The target is a DUF3168 domain-containing protein from Bacillota.

Target sequence: MSKTIALRAELKRVLKTLTGHVYGEKAPEKAPYPHAVFELSEVLSSDGKTIFQFEVNIIDYGLSETAAETLSDTIQEAFNKYSFINAEIQFTSYKGLRQTIKEDDHRIIRRRLLFEIQLHELKGE

Starting minibinder: HRFSREAERAIEKLYRMQGGLGLPMTFRQILREMKRAARRYGMSSKELAFTGIMALFALAAENENGLSRREIRRVIRRVFREAAAEKAAQ

Folding the sequences together gives this model.
């Protein structure tokens, strides 16, 4: 299994422990609210280290922003200063930008969260 | 001392991916500060690229209510100083 595939799987696994509806890159048309859509993009790879941008968009629907703000806090806490190692991968995650995205329909609530992922070669390999 | 165009483009790619940061400095001004810091610590083009990318993520994380030009320089200098210290400890 490629290290990127393993990384993506672990990020999705953690997200699913925090919210019930998690999708890679694109949500289904009738996705339940609230839901999270994530994307993983490579930024730079050199000398056994690869840096990714991990983007999470939280989408909710309604009159109150409280649930989306709370979920944003929870996701940022989970992926800030996060360290993980198993037999396949070793990575760290640090929180970055948090941004409110305004939609034409004001009942759509969207938050864009960015994280820095550093994926390392395992020691001794 | 000149850094490779590849290193500078890698940093710029992340800046564009972030959608810009809304900072009171242009990307060119930010990059100039990064290169100044990289020269201070004798960094290679690879080290500039990795450390500059780390600095962009740090700027994004600390830009909750806006950053002044002074604060931006402070963040950049801190990230480059810490990267240089980690390399020296290897």
């Amino acid at each position: 299994m490629s290290k990127t595939i393993a990384l993506r799987a672990e990020l999705k696994r953690v997200l699913k422990t925090l919210t019930g509806h998690v999708y890679g890159e694109k949500a289904p048309e009738k996705a339940p609210y609230p839901h999270a859509v994530f994307e993983l993009s490579e930024v730079l790879s050199s000398d056994g280290k690869t840096i990714f941008q991990f983007e999470v968009n939280i989408i909710d629907y309604g009159l109150s922003e409280t649930a989306a703000e709370t979920l944003s806090d929870t996701i940022q806490e989970a992926f800030n200063k996060y360290s993980f190692i198993n037999a396949e991968i070793q990575f760290t995650s640090y929180k970055g930008l948090r941004q409110t995205i305004k939609e034409d329909d004001h009942r759509i609530i969207r938050r864009r969260l960015l994280f820095e992922i550093q994926l390392h070669e395992l020691k001794g390999e | 001392h000149r850094f490779s165009r590849e290193a500078e483009r890698a940093i710029e790619k992340l800046y564009r991916m972030q959608g810009g940061l809304g900072l009171p400095m242009t990307f060119r001004q930010i990059l100039r500060e990064m290169k100044r810091a990289a020269r201070r610590y004798g960094m290679s083009s690879k080290e500039l690229a990795f450390t500059g990318i780390m600095a962009l993520f740090a700027l994004a994380a600390e830009n909750e209510n806006g950053l002044s030009r002074r604060e931006i320089r402070r963040v950049i200098r801190r990230v480059f100083r810490e990267a240089a210290a980690e390399k020296a400890a290897q």

All structures and effects on binding described here are computed predictions, not measurements.

The first mutant of the binder is Q18->M, in helix 1, where the glutamine lies against target L114 and forms a backbone hydrogen bond to target R112. The result is a predicted gain, and the mutant becomes the parent. M18 keeps both contacts, and its nonpolar side chain may be a better neighbour for the leucine.

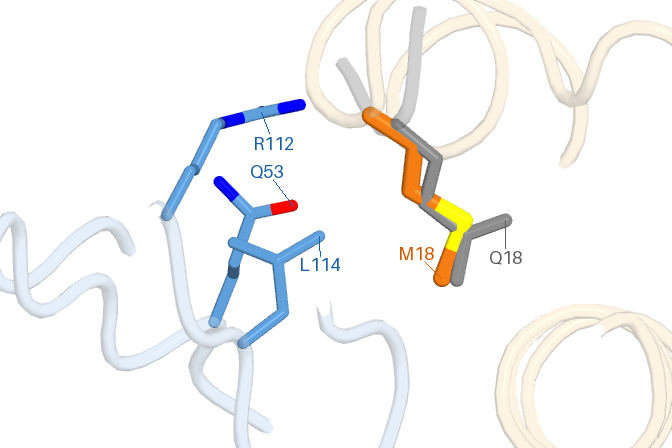
Q18->M beside target Q53, R112 and L114, with the old side chain gray, the new one orange and target residues blue. Dashes in these pictures mark polar contacts in a single prediction; the text follows the consensus of the predictions, so the two can differ.

A49->S/F50->Y alters helix 3, where A49 grazes target L44 and F50 rests on target L44, S46, K49 and I51. A loss is predicted, so the parent stays. S49 remains peripheral, while Y50 hydrogen-bonds to target K49 but leaves target S46. The added hydroxyl may shift the ring unfavorably, although the serine could also contribute.

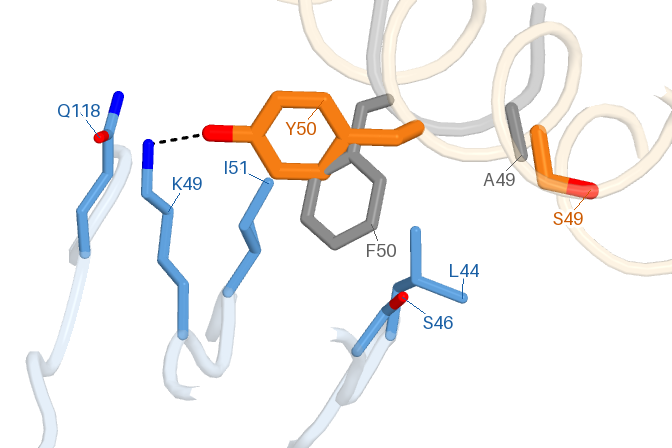
A49->S/F50->Y with target L44, S46, K49, I51 and Q118.

M18->Q/I53->V restores the glutamine beside target R112 and L114 and shortens a helix 3 residue that contacts target V43, L44 and I51. Predicted binding is essentially unchanged, and neither mutation is kept. Q18 makes the same contacts as methionine, and V53 no longer reaches target L44. The contacts do not explain why undoing the earlier gain costs so little here.

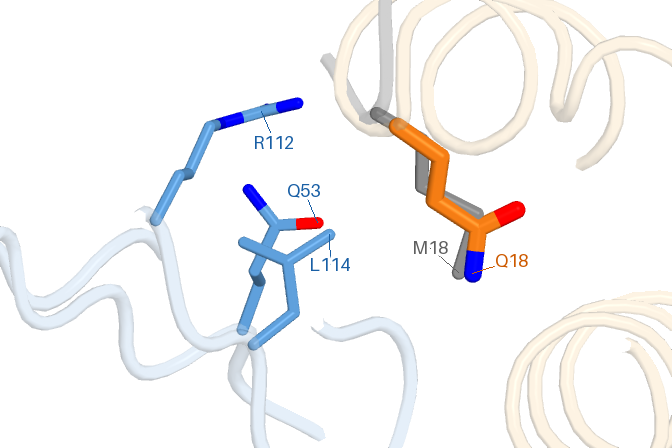
M18->Q with target Q53, R112 and L114.

In L14->A/A60->S, the original leucine in helix 1 contacts target V43, and the alanine in helix 3 contacts target L97. The pair brings a large predicted gain and is carried forward. A14 only brushes V43, whereas S60 stays against L97 and hydrogen-bonds to its backbone. Binder M54 also meets target E116. Relief of crowding, the new bond or both may be responsible.

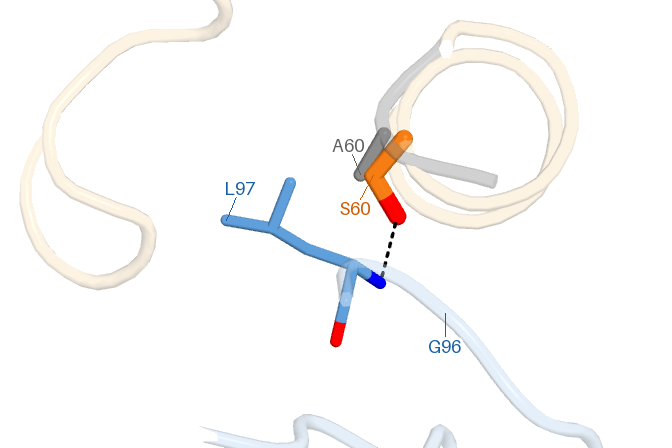
A60->S with target G96 and L97.

F50->Y/I53->M changes neighbours on helix 3 that together cover target V43, L44, S46, K49 and I51. This gives a large predicted loss and is discarded. The binder cannot be placed reliably on the target, so its new contacts are unknown. Reshaping both side chains may spoil their fit to the largely hydrophobic patch they share.

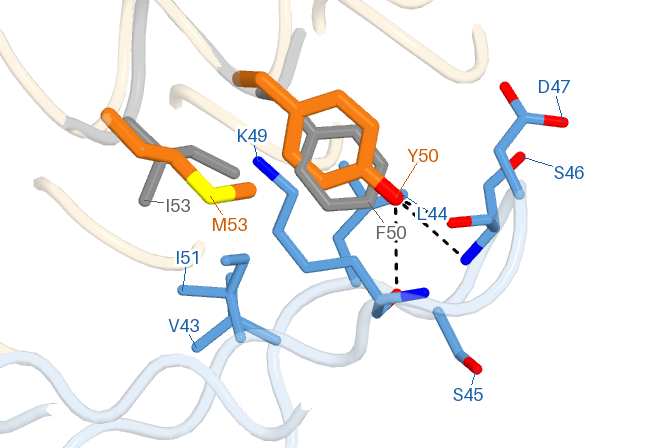
F50->Y/I53->M with target V43, L44, S46, K49 and I51.

F50->W/S60->D replaces the ring lying over target L44 and I51 and the serine bonded to the backbone of target L97. The predicted loss is large, and the parent is retained. No dependable binding mode emerges. The indole may be too bulky, or the aspartate's charge may be costly to bury beside a leucine.

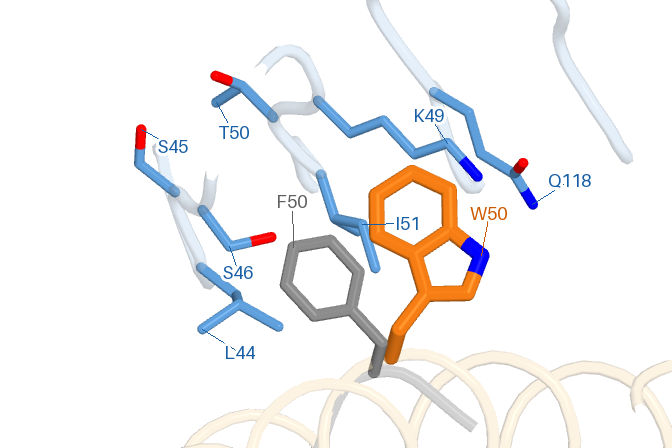
F50->W with target L44, S46, K49, I51 and Q118.

M54->R puts a positive charge on helix 3 where methionine touches target E116. The mutant shows a predicted loss and is dropped. R54 forms a salt bridge with E116 and reaches target Y94, but binder M17 and M18 lose their backbone bonds to target R112, and M18 leaves target L114. The new ion pair seems to come at the expense of the seating of helix 1.

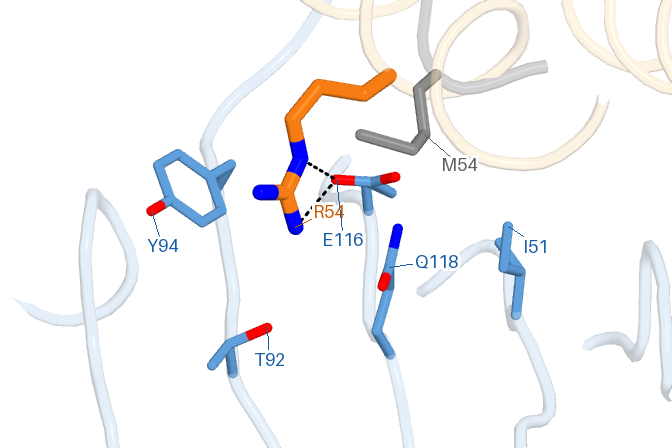
M54->R with target I51, T92, Y94, E116 and Q118.

F57->N/S60->M exchanges a helix 3 ring that lies on target Q53, F115 and E116, together with the serine at target L97. A large loss is predicted, leaving the parent in place. The modelled complex is too uncertain to assign contacts. Removal of the broad aromatic surface and added bulk at position 60 are both plausible causes.

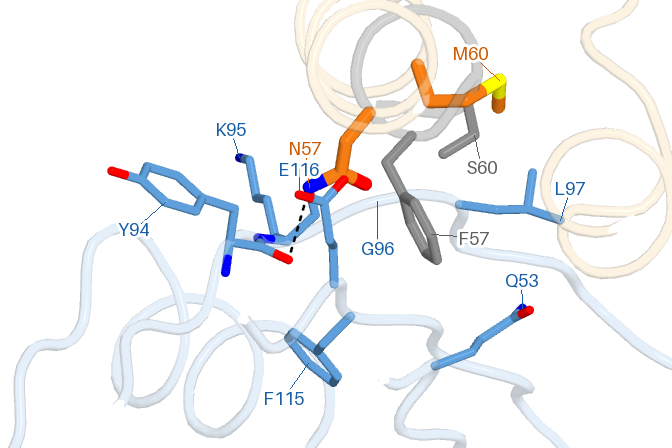
F57->N/S60->M with target Q53, G96, L97, F115 and E116.

A49->E lengthens and charges a residue that only skims target L44. It produces a large predicted loss and is not kept. E49 now presses against L44, while binder K46 loses its salt bridge to target D47, and binder F50 and F57 lose target S46 and Q53, respectively. A carboxylate probably suits the leucine poorly and may displace helix 3.

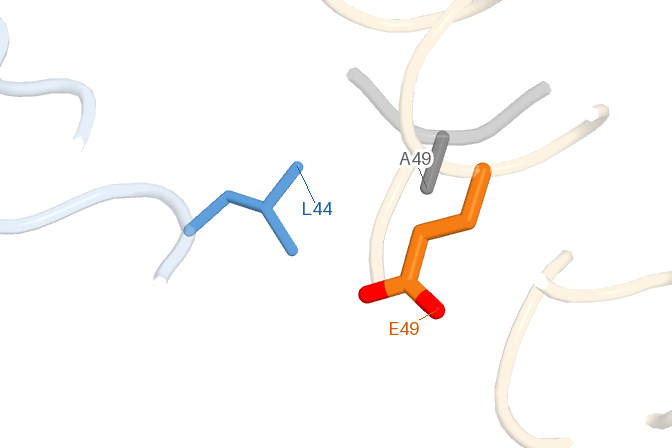
A49->E with target L44.

K46->E/S60->G replaces the helix 3 lysine paired with target D47 and the serine that hydrogen-bonds to target L97. The outcome is a large predicted gain, making this the new parent. E46 hydrogen-bonds to target S46 despite the nearby negative charge of D47, and G60 lightly touches target G96 and L97. Glycine may let the helix settle closer to the target strand, but the two effects are not separated. Neither of the original polar interactions appears essential.

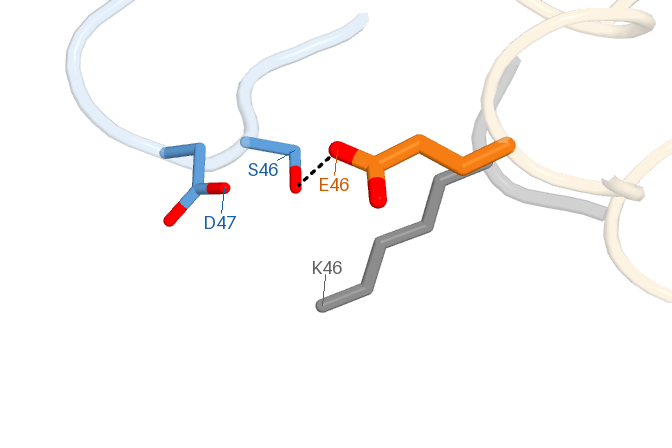
K46->E with target S46 and D47.

F57->Y adds a hydroxyl to the ring that contacts target Q53, F115 and E116. The predicted effect is neutral, and the parent keeps phenylalanine. Y57 retains these partners, hydrogen-bonds to Q53 and reaches target L114. The new bond may only repay the cost of removing water from the hydroxyl.

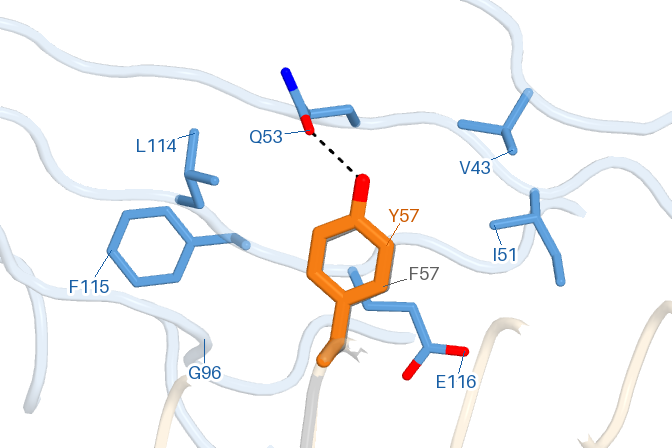
F57->Y with target Q53, L114, F115 and E116.

I53->L moves the branch point of the side chain resting on target V43, L44 and I51. A predicted loss follows, so isoleucine stays. Leucine touches the same residues, but binder M54 parts from target E116. Shape thus seems to matter here in addition to hydrophobicity, perhaps by setting how the helix lies.

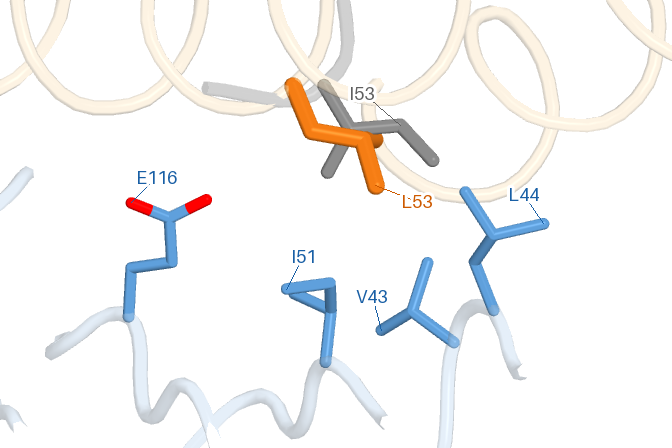
I53->L with target V43, L44, I51 and E116.

A49->L/F50->E enlarges the alanine near target L44 and puts an acid in place of the ring on target L44, S46, K49 and I51. The mutant is set aside with a predicted loss. L49 contacts L44 and E50 forms a salt bridge with target K49, but the ring's packing disappears, as does the bond from binder E46 to target S46. Binder M17 and M54 also lose contacts. The new interactions apparently cannot replace those given up.

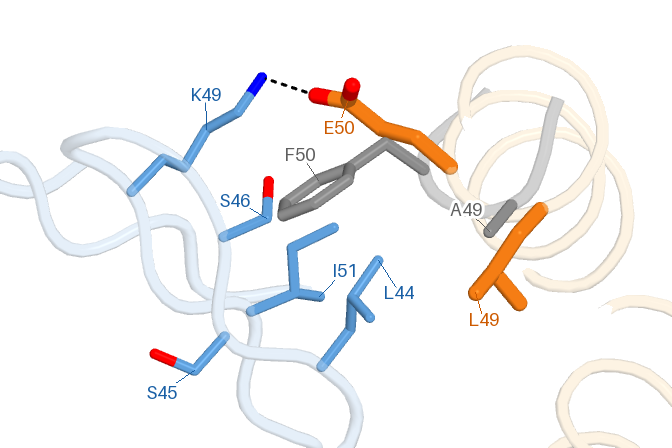
A49->L/F50->E with target L44, S45, S46, K49 and I51.

A14->G/F50->R trims a residue in marginal contact with target V43 and swaps the ring over target L44 and I51 for a basic side chain. Little change is predicted, and the parent stands. G14 remains marginal. R50 lies along target K49, despite their like charges, and hydrogen-bonds to target Q118. In helix 1, binder K13 bonds to the backbone of target E42 and binder M17 reaches target S41. These additions may offset the missing ring.

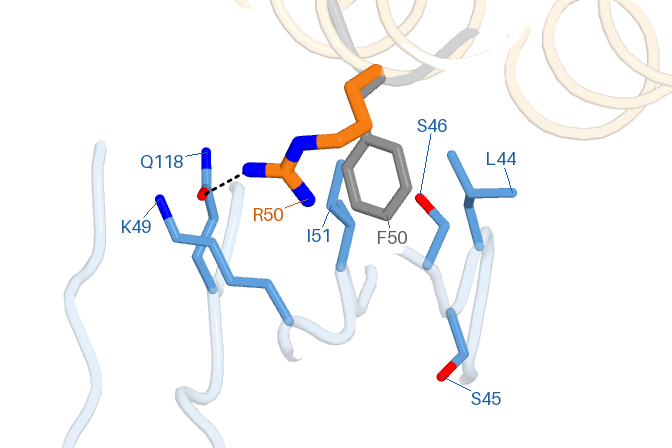
F50->R with target L44, S46, K49, I51 and Q118.

A61->P alters a helix 3 alanine that sits against target K95 and G96. The mutation carries a large predicted loss and is rejected. P61 touches the same residues, so the contacts offer no explanation. Proline lacks the amide hydrogen needed for helical hydrogen bonding and probably strains the helix.

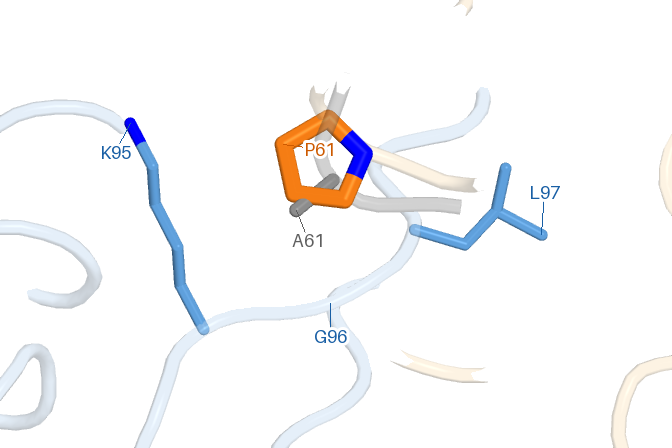
A61->P with target K95, G96 and L97.

A61->G removes the methyl group facing target K95 and G96. Predicted binding stays about level, and alanine is retained. G61 makes only faint contact with target K95, G96 and L97, which suggests that the methyl group's packing contributes little.

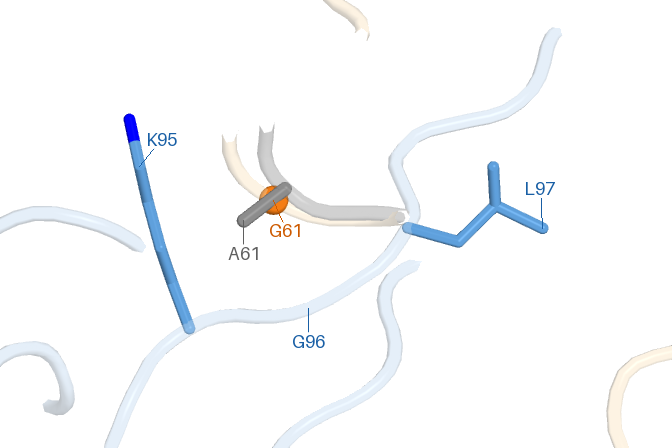
A61->G with target K95, G96 and L97.

E46->D/F57->L shortens the acid bonded to target S46 and replaces the ring on target Q53, F115 and E116. A large predicted loss rules out the pair. D46 keeps the hydrogen bond, still close to target D47, while L57 touches target G96 and E116 but not Q53 or F115. Binder F50, I53 and A61 also give up some packing, although helix 1 gains contacts. Losing the flat aromatic surface is a likely cause, but the shorter acid could also pull helix 3 out of position.

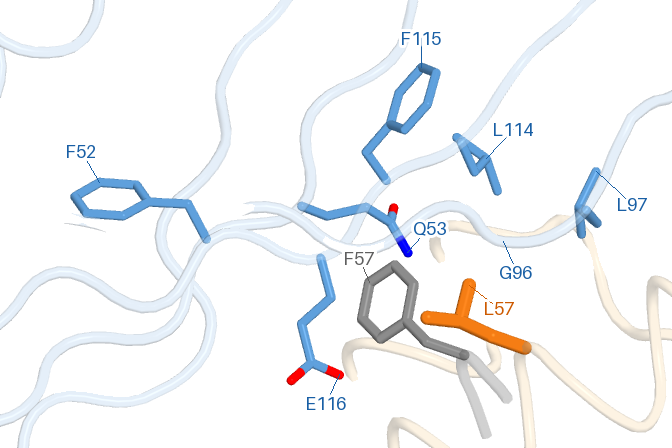
F57->L with target Q53, G96, L114, F115 and E116.

I53->V/G60->I shrinks the residue on target V43, L44 and I51 and adds a branched side chain next to target G96 and L97. The prediction is a large loss, and the parent is unchanged. V53 leaves L44, and I60 presses on G96 and L97, while binder M54, F57 and A61 lose target E116, F115 and K95, respectively. Because V53 is tolerated in an earlier pairing, the likelier explanation is that I60 props the helix away from the strand.

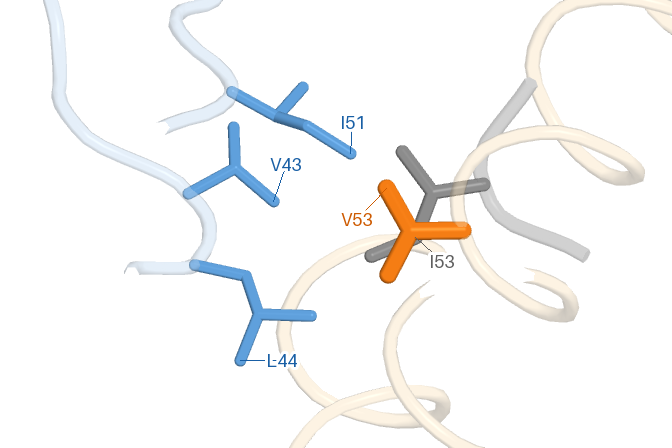
I53->V with target V43, L44 and I51.

G60->A/A88->R changes the glycine near target G96 and L97 and a helix 4 alanine with no persistent target contact. This mutant gives a large predicted loss and is not adopted. A60 contacts L97, binder M54 separates from target E116, and R88 still has no stable partner on the target. Even a methyl group at position 60 may hinder close approach, though an indirect effect of the arginine cannot be excluded.

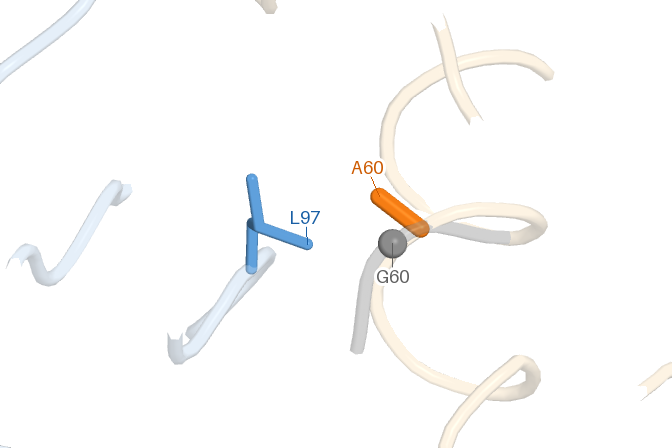
G60->A with target L97.

The best design is L14->A/Q18->M/K46->E/A60->G relative to the start, with a large predicted gain overall and a confidently modelled interface.

Its sequence is: HRFSREAERAIEKAYRMMGGLGLPMTFRQILREMKRAARRYGMSSEELAFTGIMALFALGAENENGLSRREIRRVIRRVFREAAAEKAAQ

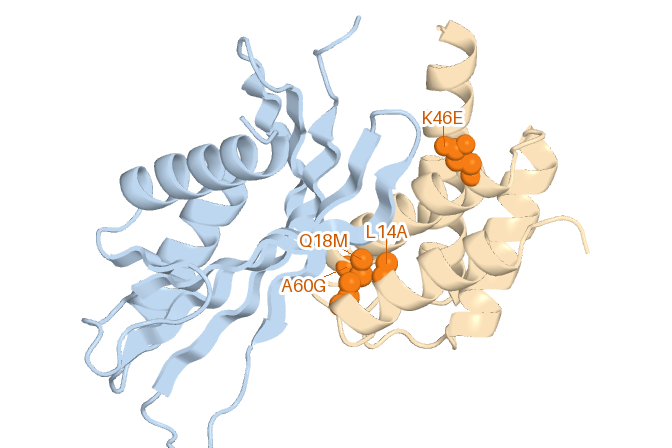
The final complex, with the target pale blue, the binder pale orange and side chains that differ from the start as orange spheres.

The predictions favor a binder that lays helix 3 closely across the target's strands. Binder F50 and I53 cover the hydrophobic patch of target V43, L44 and I51, with isoleucine preferred to leucine. Arginine at position 50 and valine at 53 are each tolerated in one pairing, without a gain. Position 57 appears to need an aromatic ring, phenylalanine or tyrosine, over target Q53, F115 and E116, and methionine is preferred to arginine at 54. On helix 1, binder M17 and M18 supply backbone bonds to target R112 and packing against target V43, Q53 and L114.

Small residues are favored around this core: glycine at binder position 60, alanine or glycine at 61, and alanine at 14. Glutamate at 46 provides a hydrogen bond to target S46. The evidence for positions 14, 46 and 60 comes only from paired mutations. The predictions argue against bulk at 60, proline at 61, glutamate at 49 and, less directly, tyrosine or tryptophan at 50. They also disfavor adding a salt bridge at the cost of existing packing and hydrogen bonds.